# Variants of a minibinder against urease accessory protein UreE

The starting design was a helical minibinder of 92 residues that could not be placed reliably on its target, the urease accessory protein UreE from Alphaproteobacteria. All structures and binding outcomes described here were computed, and none was tested experimentally.

Target sequence: MPYRSTEVLSSSAVDRAPLHRVTLTHDQRHLRRKLLHLENDDVVMLDLKEPVMLADGDLLVLEGGGYIEVKAAEEDLYEIRPRDRLHLIELAWHLGNRHLPAAVEEGRILIARDAVIRAMLEGLGAAVSDVVEPFQPLRGAYHGTGGHHHHGHHGDHHHYG

Starting binder sequence: MSEEERQRERDRLRLLEVLARAMPSVPDPGVRRRVAEVLAEARGLSPRERLEVAAEILSEEDFDEILQDADDEDAEVMYRIAQQVHELRRRR

Backbone model:
């Protein structure tokens, strides 16, 4: 029988003892309902009331007890290195203005690879290189809130373009 | 016949009706086309043959799309069908 999960907790919410892990790319982590395949080939019926963005380390709470840990898969990314902190802020603003998911860190930004965006960033003076790493873009205002104008329909999926 | 086998057979018997009920709500036209293809090709086939047709035509991503707007009972059938399809694919 497959596992069933209707609730997600952040890794900081419990002293976790996960039964197994599921590895998902960023594109696979905005979910409401999905049959998830665990690393041991068991399955979890994820059935949430509203879509959530799953982060690395988040826990799927299983009916009957226990947790499944979400792991962010390695993805093909650009590493973007600014000249200084003000340049990092400028680059992040340009990426945000285009609604691009970005992982913003103290000395770099990570994004999914896109040659047009690379050209734009290099034109703004950024150093851009290829890396393969887990992708955890910054959580937006929607993380954990669930508040919106729609009653569980897919009105927000346009933002992932 | 084991209880598990009976449940699998019941799921397969309901496969086409669940797909037909879900199809109008699926936003992706490619997924709708593939569901329609399953409905056409599986008509009149045994429950096991219906599962095999679904496994040949629908991807994992197609099942995820179909699940989104299904009612709770249909979603449970679809989850179990998706698991059976996954098992068929592992044999290859």
């Amino acid at each position: 029988m497959p596992y069933r999960s209707t609730e997600v907790l952040s890794s900081s919410a419990v002293d976790r003892a996960p039964l197994h892990r599921v590895t998902l790319t960023h594109d696979q982590r905005h979910l409401r309902r999905k049959l998830l395949h665990l690393e041991n080939d068991d399955v979890v019926m994820l059935d949430l009331k509203e879509p959530v963005m799953l982060a690395d380390g988040d826990l799927l709470v299983l009916e009957g007890g226990g947790y499944i840990e979400v792991k962010a898969a390695e993805e093909d990314l650009y590493e973007i290195r600014p000249r200084d902190r003000l340049h990092l802020i400028e680059l992040a603003w340009h990426l945000g203005n285009r609604h691009l998911p970005a992982a913003v860190e103290e000395g770099r930004i990570l994004i999914a690879r896109d040659a047009v965006i690379r050209a734009m960033l290099e034109g703004l003076g950024a150093a851009v290189s290829d890396v393969v790493e887990p992708f955890q873009p910054l959580r937006g205002a929607y993380h954990g809130t669930g508040g919106h104008h729609h009653h569980g329909h897919h009105g927000d999926h346009h933002h992932y373009g | 016949m084991s209880e598990e086998e009976r449940q699998r057979e019941r799921d397969r018997l309901r496969l086409l009706e669940v797909l037909a009920r879900a199809m109008p709500s699926v936003p992706d036209p490619g997924v709708r086309r593939r569901v329609a293809e399953v409905l056409a090709e599986a008509r009149g086939l045994s429950p096991r043959e219906r599962l095999e047709v679904a496994a040949e035509i629908l991807s994992e991503e197609d099942f995820d799309e179909i699940l989104q707007d299904a009612d709770d009972e249909d979603a449970e059938v679809m989850y179990r069908i998706a698991q059976q399809v996954h098992e068929l694919r592992r044999r290859r």

Each variant was made from the best design available at that point, termed the parent sequence. All changes were in the binder.

## Ala70Leu + Asp72Tyr

In this binder, Ala70Leu + Asp72Tyr was predicted to reduce binding. The changes enlarged a loop residue and replaced an acid in helix 5 with an aromatic ring. Neither design had a dependable pose, so contacts could not explain the decline.

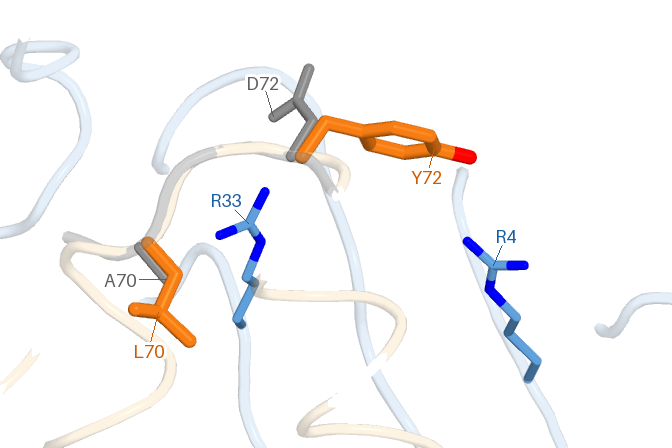
Ala70Leu + Asp72Tyr near target Arg4 and Arg33 (blue), with the old binder laid onto the new pose, old side chains gray and new ones orange. Dashes in these pictures mark polar contacts in a single prediction; the description keeps to bonds found in a majority of the models.

## Asp64Glu + Gln68Leu

Given Asp64Glu + Gln68Leu, the variant was expected to fall short of the parent sequence in binding. In helix 4, an acid was lengthened and an amide became aliphatic. The placement again remained uncertain, and the starting design was retained.

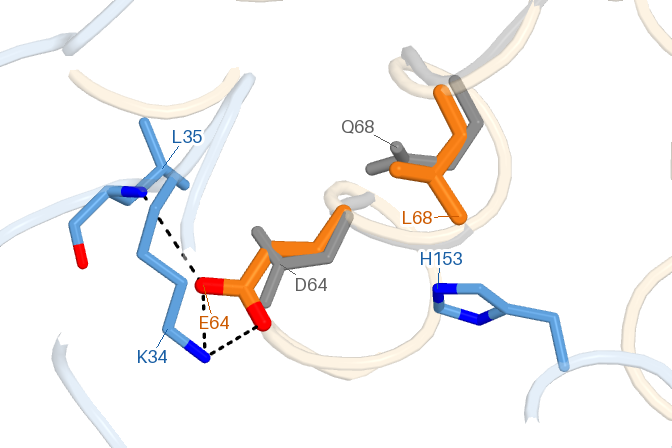
Asp64Glu + Gln68Leu near target Lys34, Leu35 and His153, with the old binder laid onto the new pose.

## Gln68Trp

Gln68Trp was flagged in the prediction as probably binding far more tightly than the parent sequence. The binder now took a defined position. Its new tryptophan in helix 4 lay against target loop residues His30, Leu31, Arg32 and Pro51, while its backbone hydrogen-bonded to Arg32. The broad indole plausibly supplied enough contact surface to settle a poorly anchored binder. The change was carried forward.

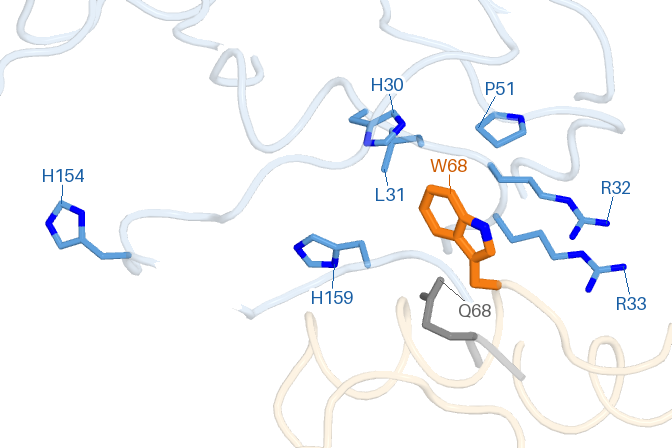
Gln68Trp with target residues including His30, Leu31, Arg32, Arg33 and Pro51.

## Asp28Gly + Asp64Leu

In this binder, Asp28Gly + Asp64Leu sharply reduced predicted binding. Binder Asp28, in a loop, had made no persistent contact, whereas Asp64 had rested against target Lys34 and formed a salt bridge with it. The variant had no reliable placement. Loss of that charge pair was the likelier cause, although a more flexible loop could have contributed.

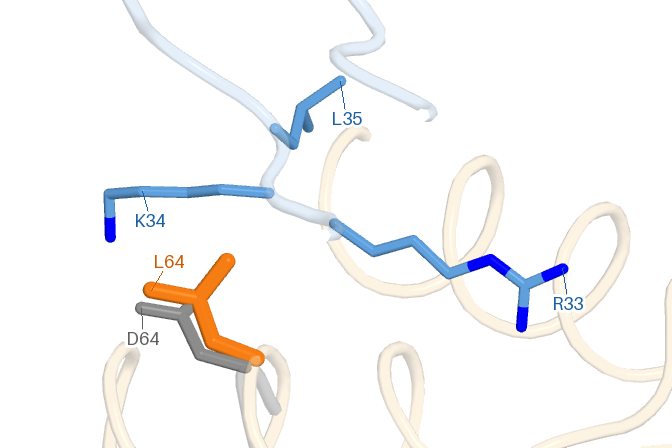
Asp64Leu beside target Arg33, Lys34 and Leu35, with the variant laid onto the earlier pose.

## Tyr79Ile + His86Leu

With Tyr79Ile + His86Leu, both in helix 5, the variant was expected to bind less well than the parent sequence. Binder Tyr79 had covered target strand residues Arg33, Lys34, Leu35 and Met45 and hydrogen-bonded to the backbone of Leu46. Isoleucine, smaller and without a hydroxyl, reached only target Met45 and Asp47. Binder Leu86 kept the contact with target His37 and added Val43.

The binder also shifted. Its Glu60 and Arg90 lost salt bridges to target Lys34 and Asp41, respectively, and new contacts with target His37, Arg33 and Pro2 apparently did not compensate.

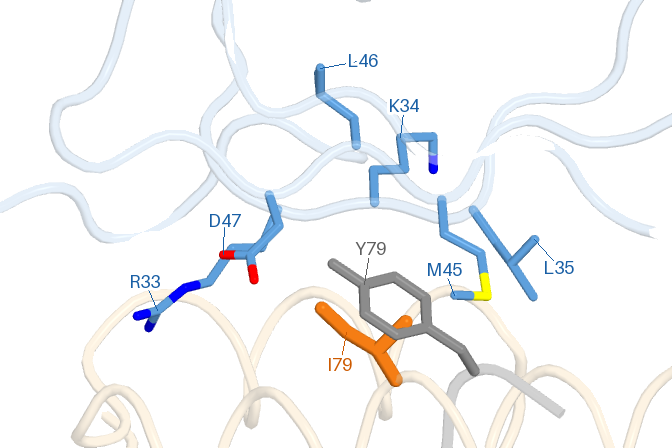
Tyr79Ile with target Arg33 to Leu35 and Met45 to Asp47.

## Ala75Asp

Ala75Asp was marked by the modelling as probably much looser in binding than the parent sequence. This helix 5 alanine had only grazed target Arg33. Although aspartate might have paired with the arginine, the defined pose was lost, suggesting that the position lacked the room or geometry for a carboxylate.

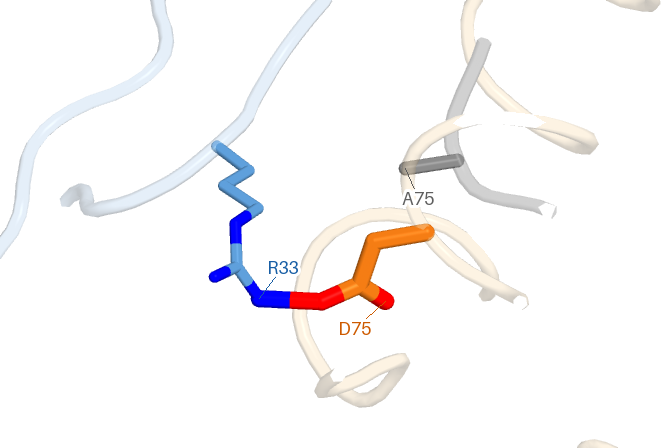
Ala75Asp beside target Arg33.

## Asp72Leu

In this binder, Asp72Leu was predicted to weaken binding greatly. Binder Asp72 had formed a salt bridge with target Arg33, which leucine could not make, and the variant could no longer be positioned with confidence. Because the change was made alone, it pointed to this charge pair as an important anchor.

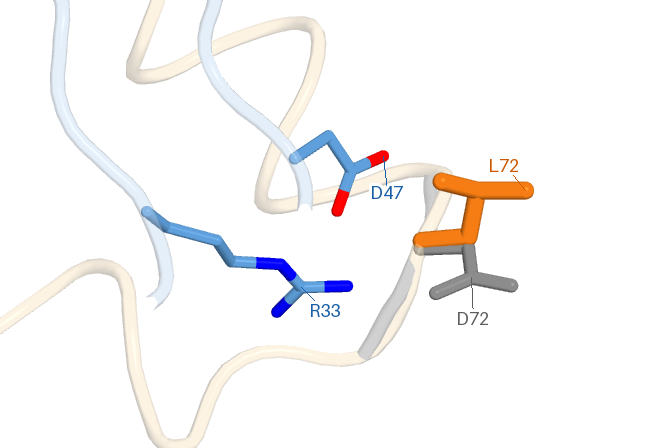
Asp72Leu near target Arg33 and Asp47, with the variant laid onto the earlier pose.

## Ala70Leu + Tyr79Leu

Given Ala70Leu + Tyr79Leu, the variant was expected to surpass the parent sequence in binding by a wide margin. Binder position 70 kept its backbone hydrogen bond to target Arg33. Leucine at 79 gave up the tyrosine's hydrogen bond and sat against target Lys34, Met45 and Asp47.

In the shifted pose, binder Glu60 exchanged its salt bridge to target Lys34 for packing and a hydrogen bond with His37. The binder's Trp68 backbone gained a hydrogen bond to target Arg33, while its Arg90 lost the bridge to target Asp41. The binder may have seated better overall, but neither change could be credited alone. Both were carried forward.

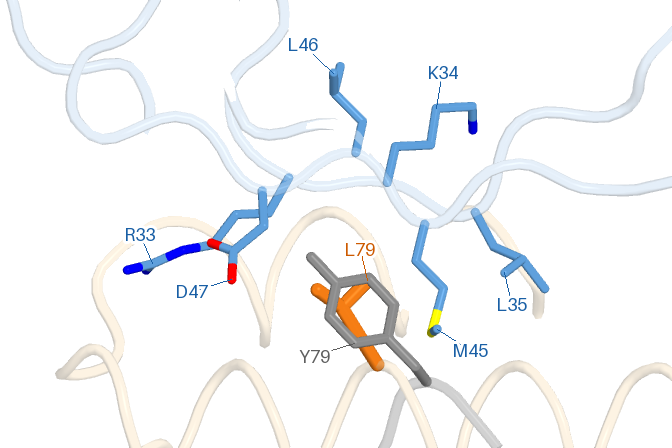
Tyr79Leu with target Arg33 to Leu35 and Met45 to Asp47.

## Glu60Arg + Leu79Met

Glu60Arg + Leu79Met was flagged computationally as probably binding far more loosely than the parent sequence. Arginine at 60, in helix 4, still touched target His37 but lacked the hydrogen bond. Methionine at 79 retained target Met45 and Asp47 but not Lys34. The pose moved, and binder His86 parted from target Leu35. Reversing a charge near a basic surface may have been costly, although the two effects were not separated.

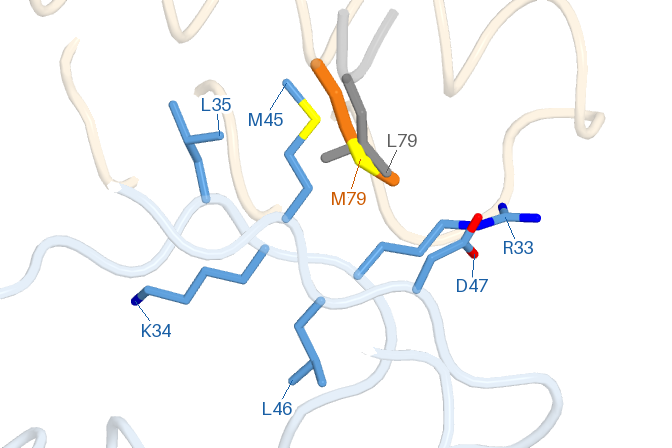
Leu79Met with target residues including Lys34, Met45 and Asp47.

## Glu60His + Leu67Glu

In this binder, Glu60His + Leu67Glu greatly lowered computed binding. Binder Glu60 had hydrogen-bonded to target His37, and binder Leu67, also in helix 4, had held target Arg33 through packing and a backbone hydrogen bond. No trustworthy pose remained. Removing either the acid at 60 or the nonpolar surface at 67 could have been responsible.

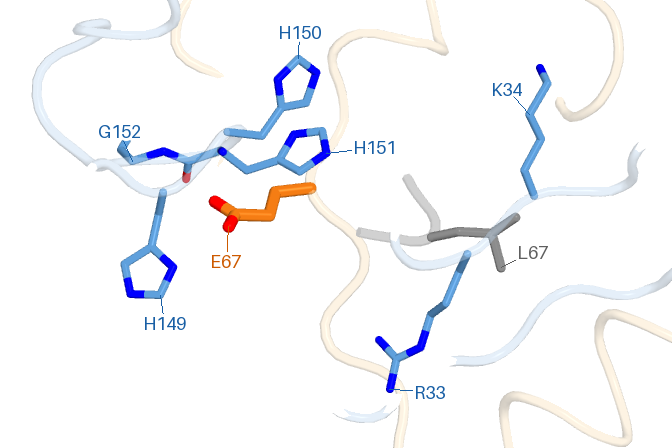
Leu67Glu near target Arg33, Lys34 and His149 to Gly152, with the variant laid onto the earlier pose.

## Trp68Gln

Given the reversion Trp68Gln, the variant was expected to roughly equal the parent sequence in binding. The ring's contacts with target His30, Leu31, Arg32, Pro51 and His150 disappeared. Glutamine nevertheless preserved the backbone hydrogen bonds to target Arg32 and Arg33 and added a bond to the Arg33 backbone. Elsewhere, binder Arg80 met target Met45, and binder His86 left target Leu35.

Tryptophan thus appeared less necessary once the leucines at 70 and 79 were present. The parent sequence kept Trp68.

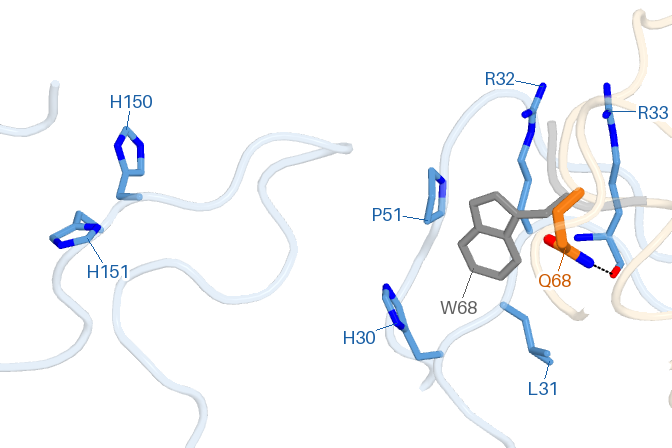
Trp68Gln with target His30 to Arg33, Pro51, His150 and His151.

## Leu79Glu

The prediction flagged Leu79Glu as probably much weaker in binding than the parent sequence. Glutamate formed salt bridges with target Arg4 and Arg33 and still met Met45 and Asp47, but it brought a negative charge close to Asp47. Binder Glu76 lost its bridge to target Arg4, along with its own proximity to Asp47, and binder Ala82 lost contact with target Leu35. Repulsion and the cost of partly burying a carboxylate probably outweighed the new charge pairs.

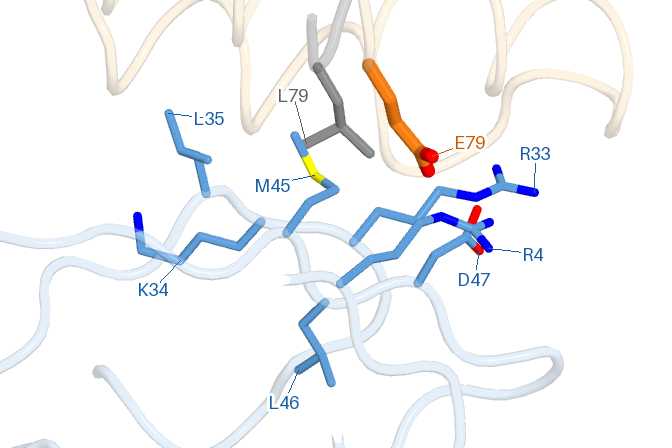
Leu79Glu with target residues including Arg4, Arg33, Met45 and Asp47.

## Asp71Pro + Gln83Tyr

In this binder, Asp71Pro + Gln83Tyr was predicted to boost binding. Loop position 71 only brushed target Arg33 before and after. In helix 5, Gln83 had contacted target Pro2 alone, whereas tyrosine also reached Leu35 and Val43, and binder His86 gave up its contact with Leu35. An aromatic ring plausibly suited this nonpolar patch, though proline may also have helped by stiffening the loop. Both changes were carried forward.

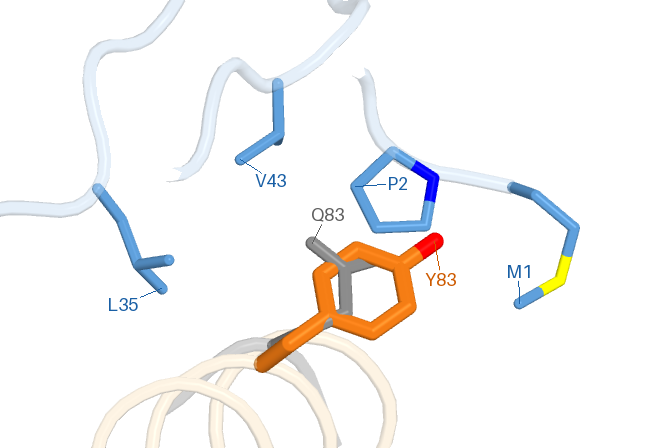
Gln83Tyr with target Met1, Pro2, Leu35 and Val43.

## Glu9Val

With Glu9Val, the variant was expected to bind about as well as the parent sequence. Neither residue at this helix 1 position made a lasting contact with the target, consistent with the neutral result. The change was not retained.

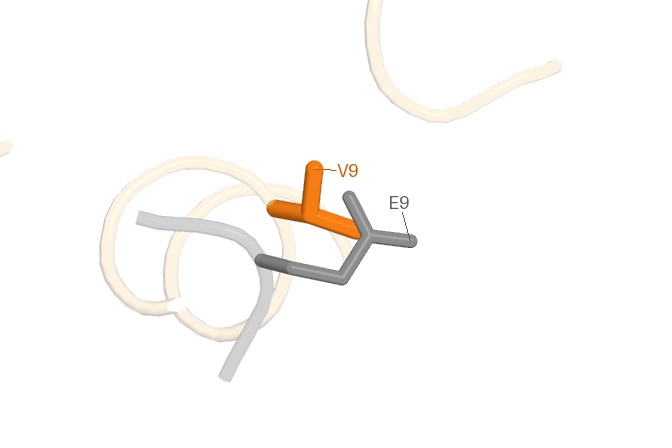
Glu9Val, with no target residue near enough to be drawn.

## Glu61Tyr + Trp68Gln

Glu61Tyr + Trp68Gln was marked in the modelling as probably binding far less tightly than the parent sequence. Position 61 in helix 4 had no stable target contact with either side chain. Glutamine at 68 hydrogen-bonded to target Arg32 and Arg33 but lacked the indole's packing. The binder shifted, separating its Glu60 from target His37 and breaking the salt bridge between its Asp69 and target Arg32.

Because Trp68Gln alone had been neutral in an earlier parent sequence, the decline could have reflected Glu61Tyr, the newer background or their combination with the reversion.

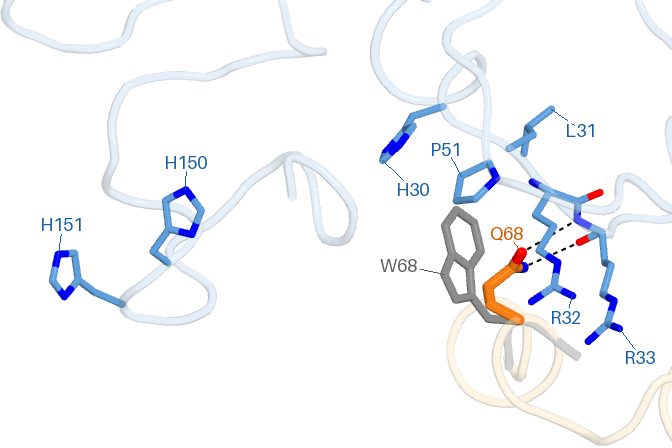
Trp68Gln with target residues including His30 to Arg33 and Pro51.

## Glu65Met

In this binder, Glu65Met did not appreciably alter predicted binding. The helix 4 glutamate had skimmed target Gly152, and methionine instead leaned on target His153. Both lie in the histidine-rich tail, whose likely flexibility may have made such a contact worth little. The parent sequence was unchanged.

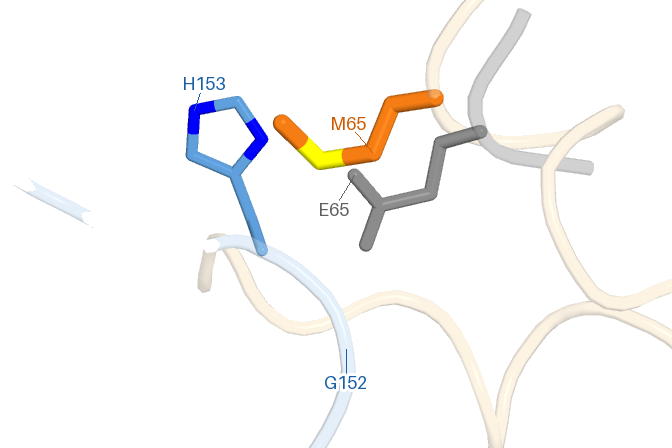
Glu65Met beside target Gly152 and His153.

## Glu60His + Leu67Trp

Given Glu60His + Leu67Trp, the variant was expected to fall far short of the parent sequence in binding. Tryptophan at 67 maintained the packing and backbone hydrogen bond with target Arg33. Histidine at 60, however, no longer engaged target His37, and binder Asp69 lost its bridge to target Arg32. The contacts suggested a cost at position 60, without excluding an effect of the bulkier residue at 67.

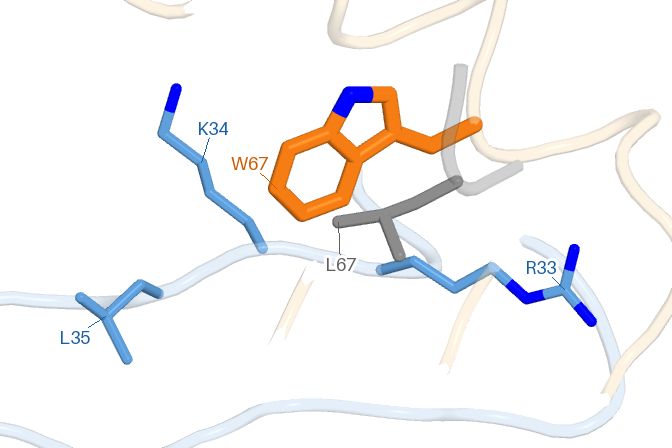
Leu67Trp beside target Arg33, Lys34 and Leu35.

## Final design and target preferences

The best design carried Gln68Trp + Ala70Leu + Asp71Pro + Tyr79Leu + Gln83Tyr. It had a confidently modelled interface and was predicted to bind far better than the starting design.

Final binder sequence: MSEEERQRERDRLRLLEVLARAMPSVPDPGVRRRVAEVLAEARGLSPRERLEVAAEILSEEDFDEILWDLPDEDAEVMLRIAYQVHELRRRR

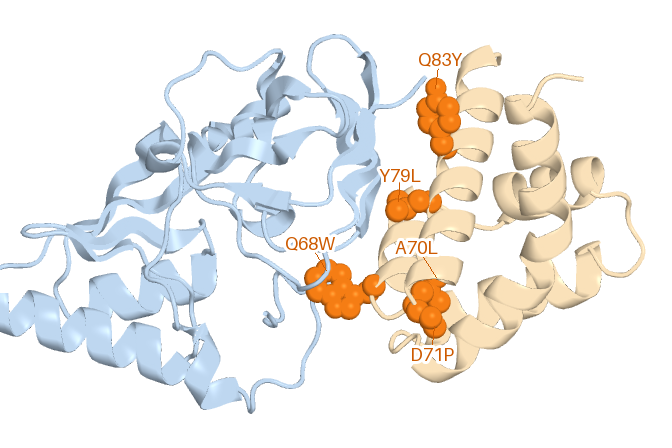
The final complex, with the target pale blue, the binder pale orange and side chains that differ from the start as orange spheres.

The predictions favored a binder whose helices 4 and 5 and connecting loop met the target's basic Arg32, Arg33 and Lys34 with acids, here Asp69, Asp72 and Asp64, respectively. The evidence was most direct for Asp72. The binder backbone at 67, 68 and 70 also hydrogen-bonded to target Arg33. Glutamate appeared preferable at 60, opposite target His37, although it was only replaced alongside other changes.

Around these polar anchors, the predictions favored nonpolar or aromatic side chains: Leu67 against target Arg33, Leu79 against target Lys34 and Asp47, and Tyr83 over target Pro2, Leu35 and Val43. Binder Trp68, on the target loops around Leu31 and Pro51, helped greatly in one background and was dispensable in another.

The predictions argued against removing the acid at binder position 72, and less directly those at 60 and 64. They also disfavored adding acids at 75 or 79, even with a target arginine within reach.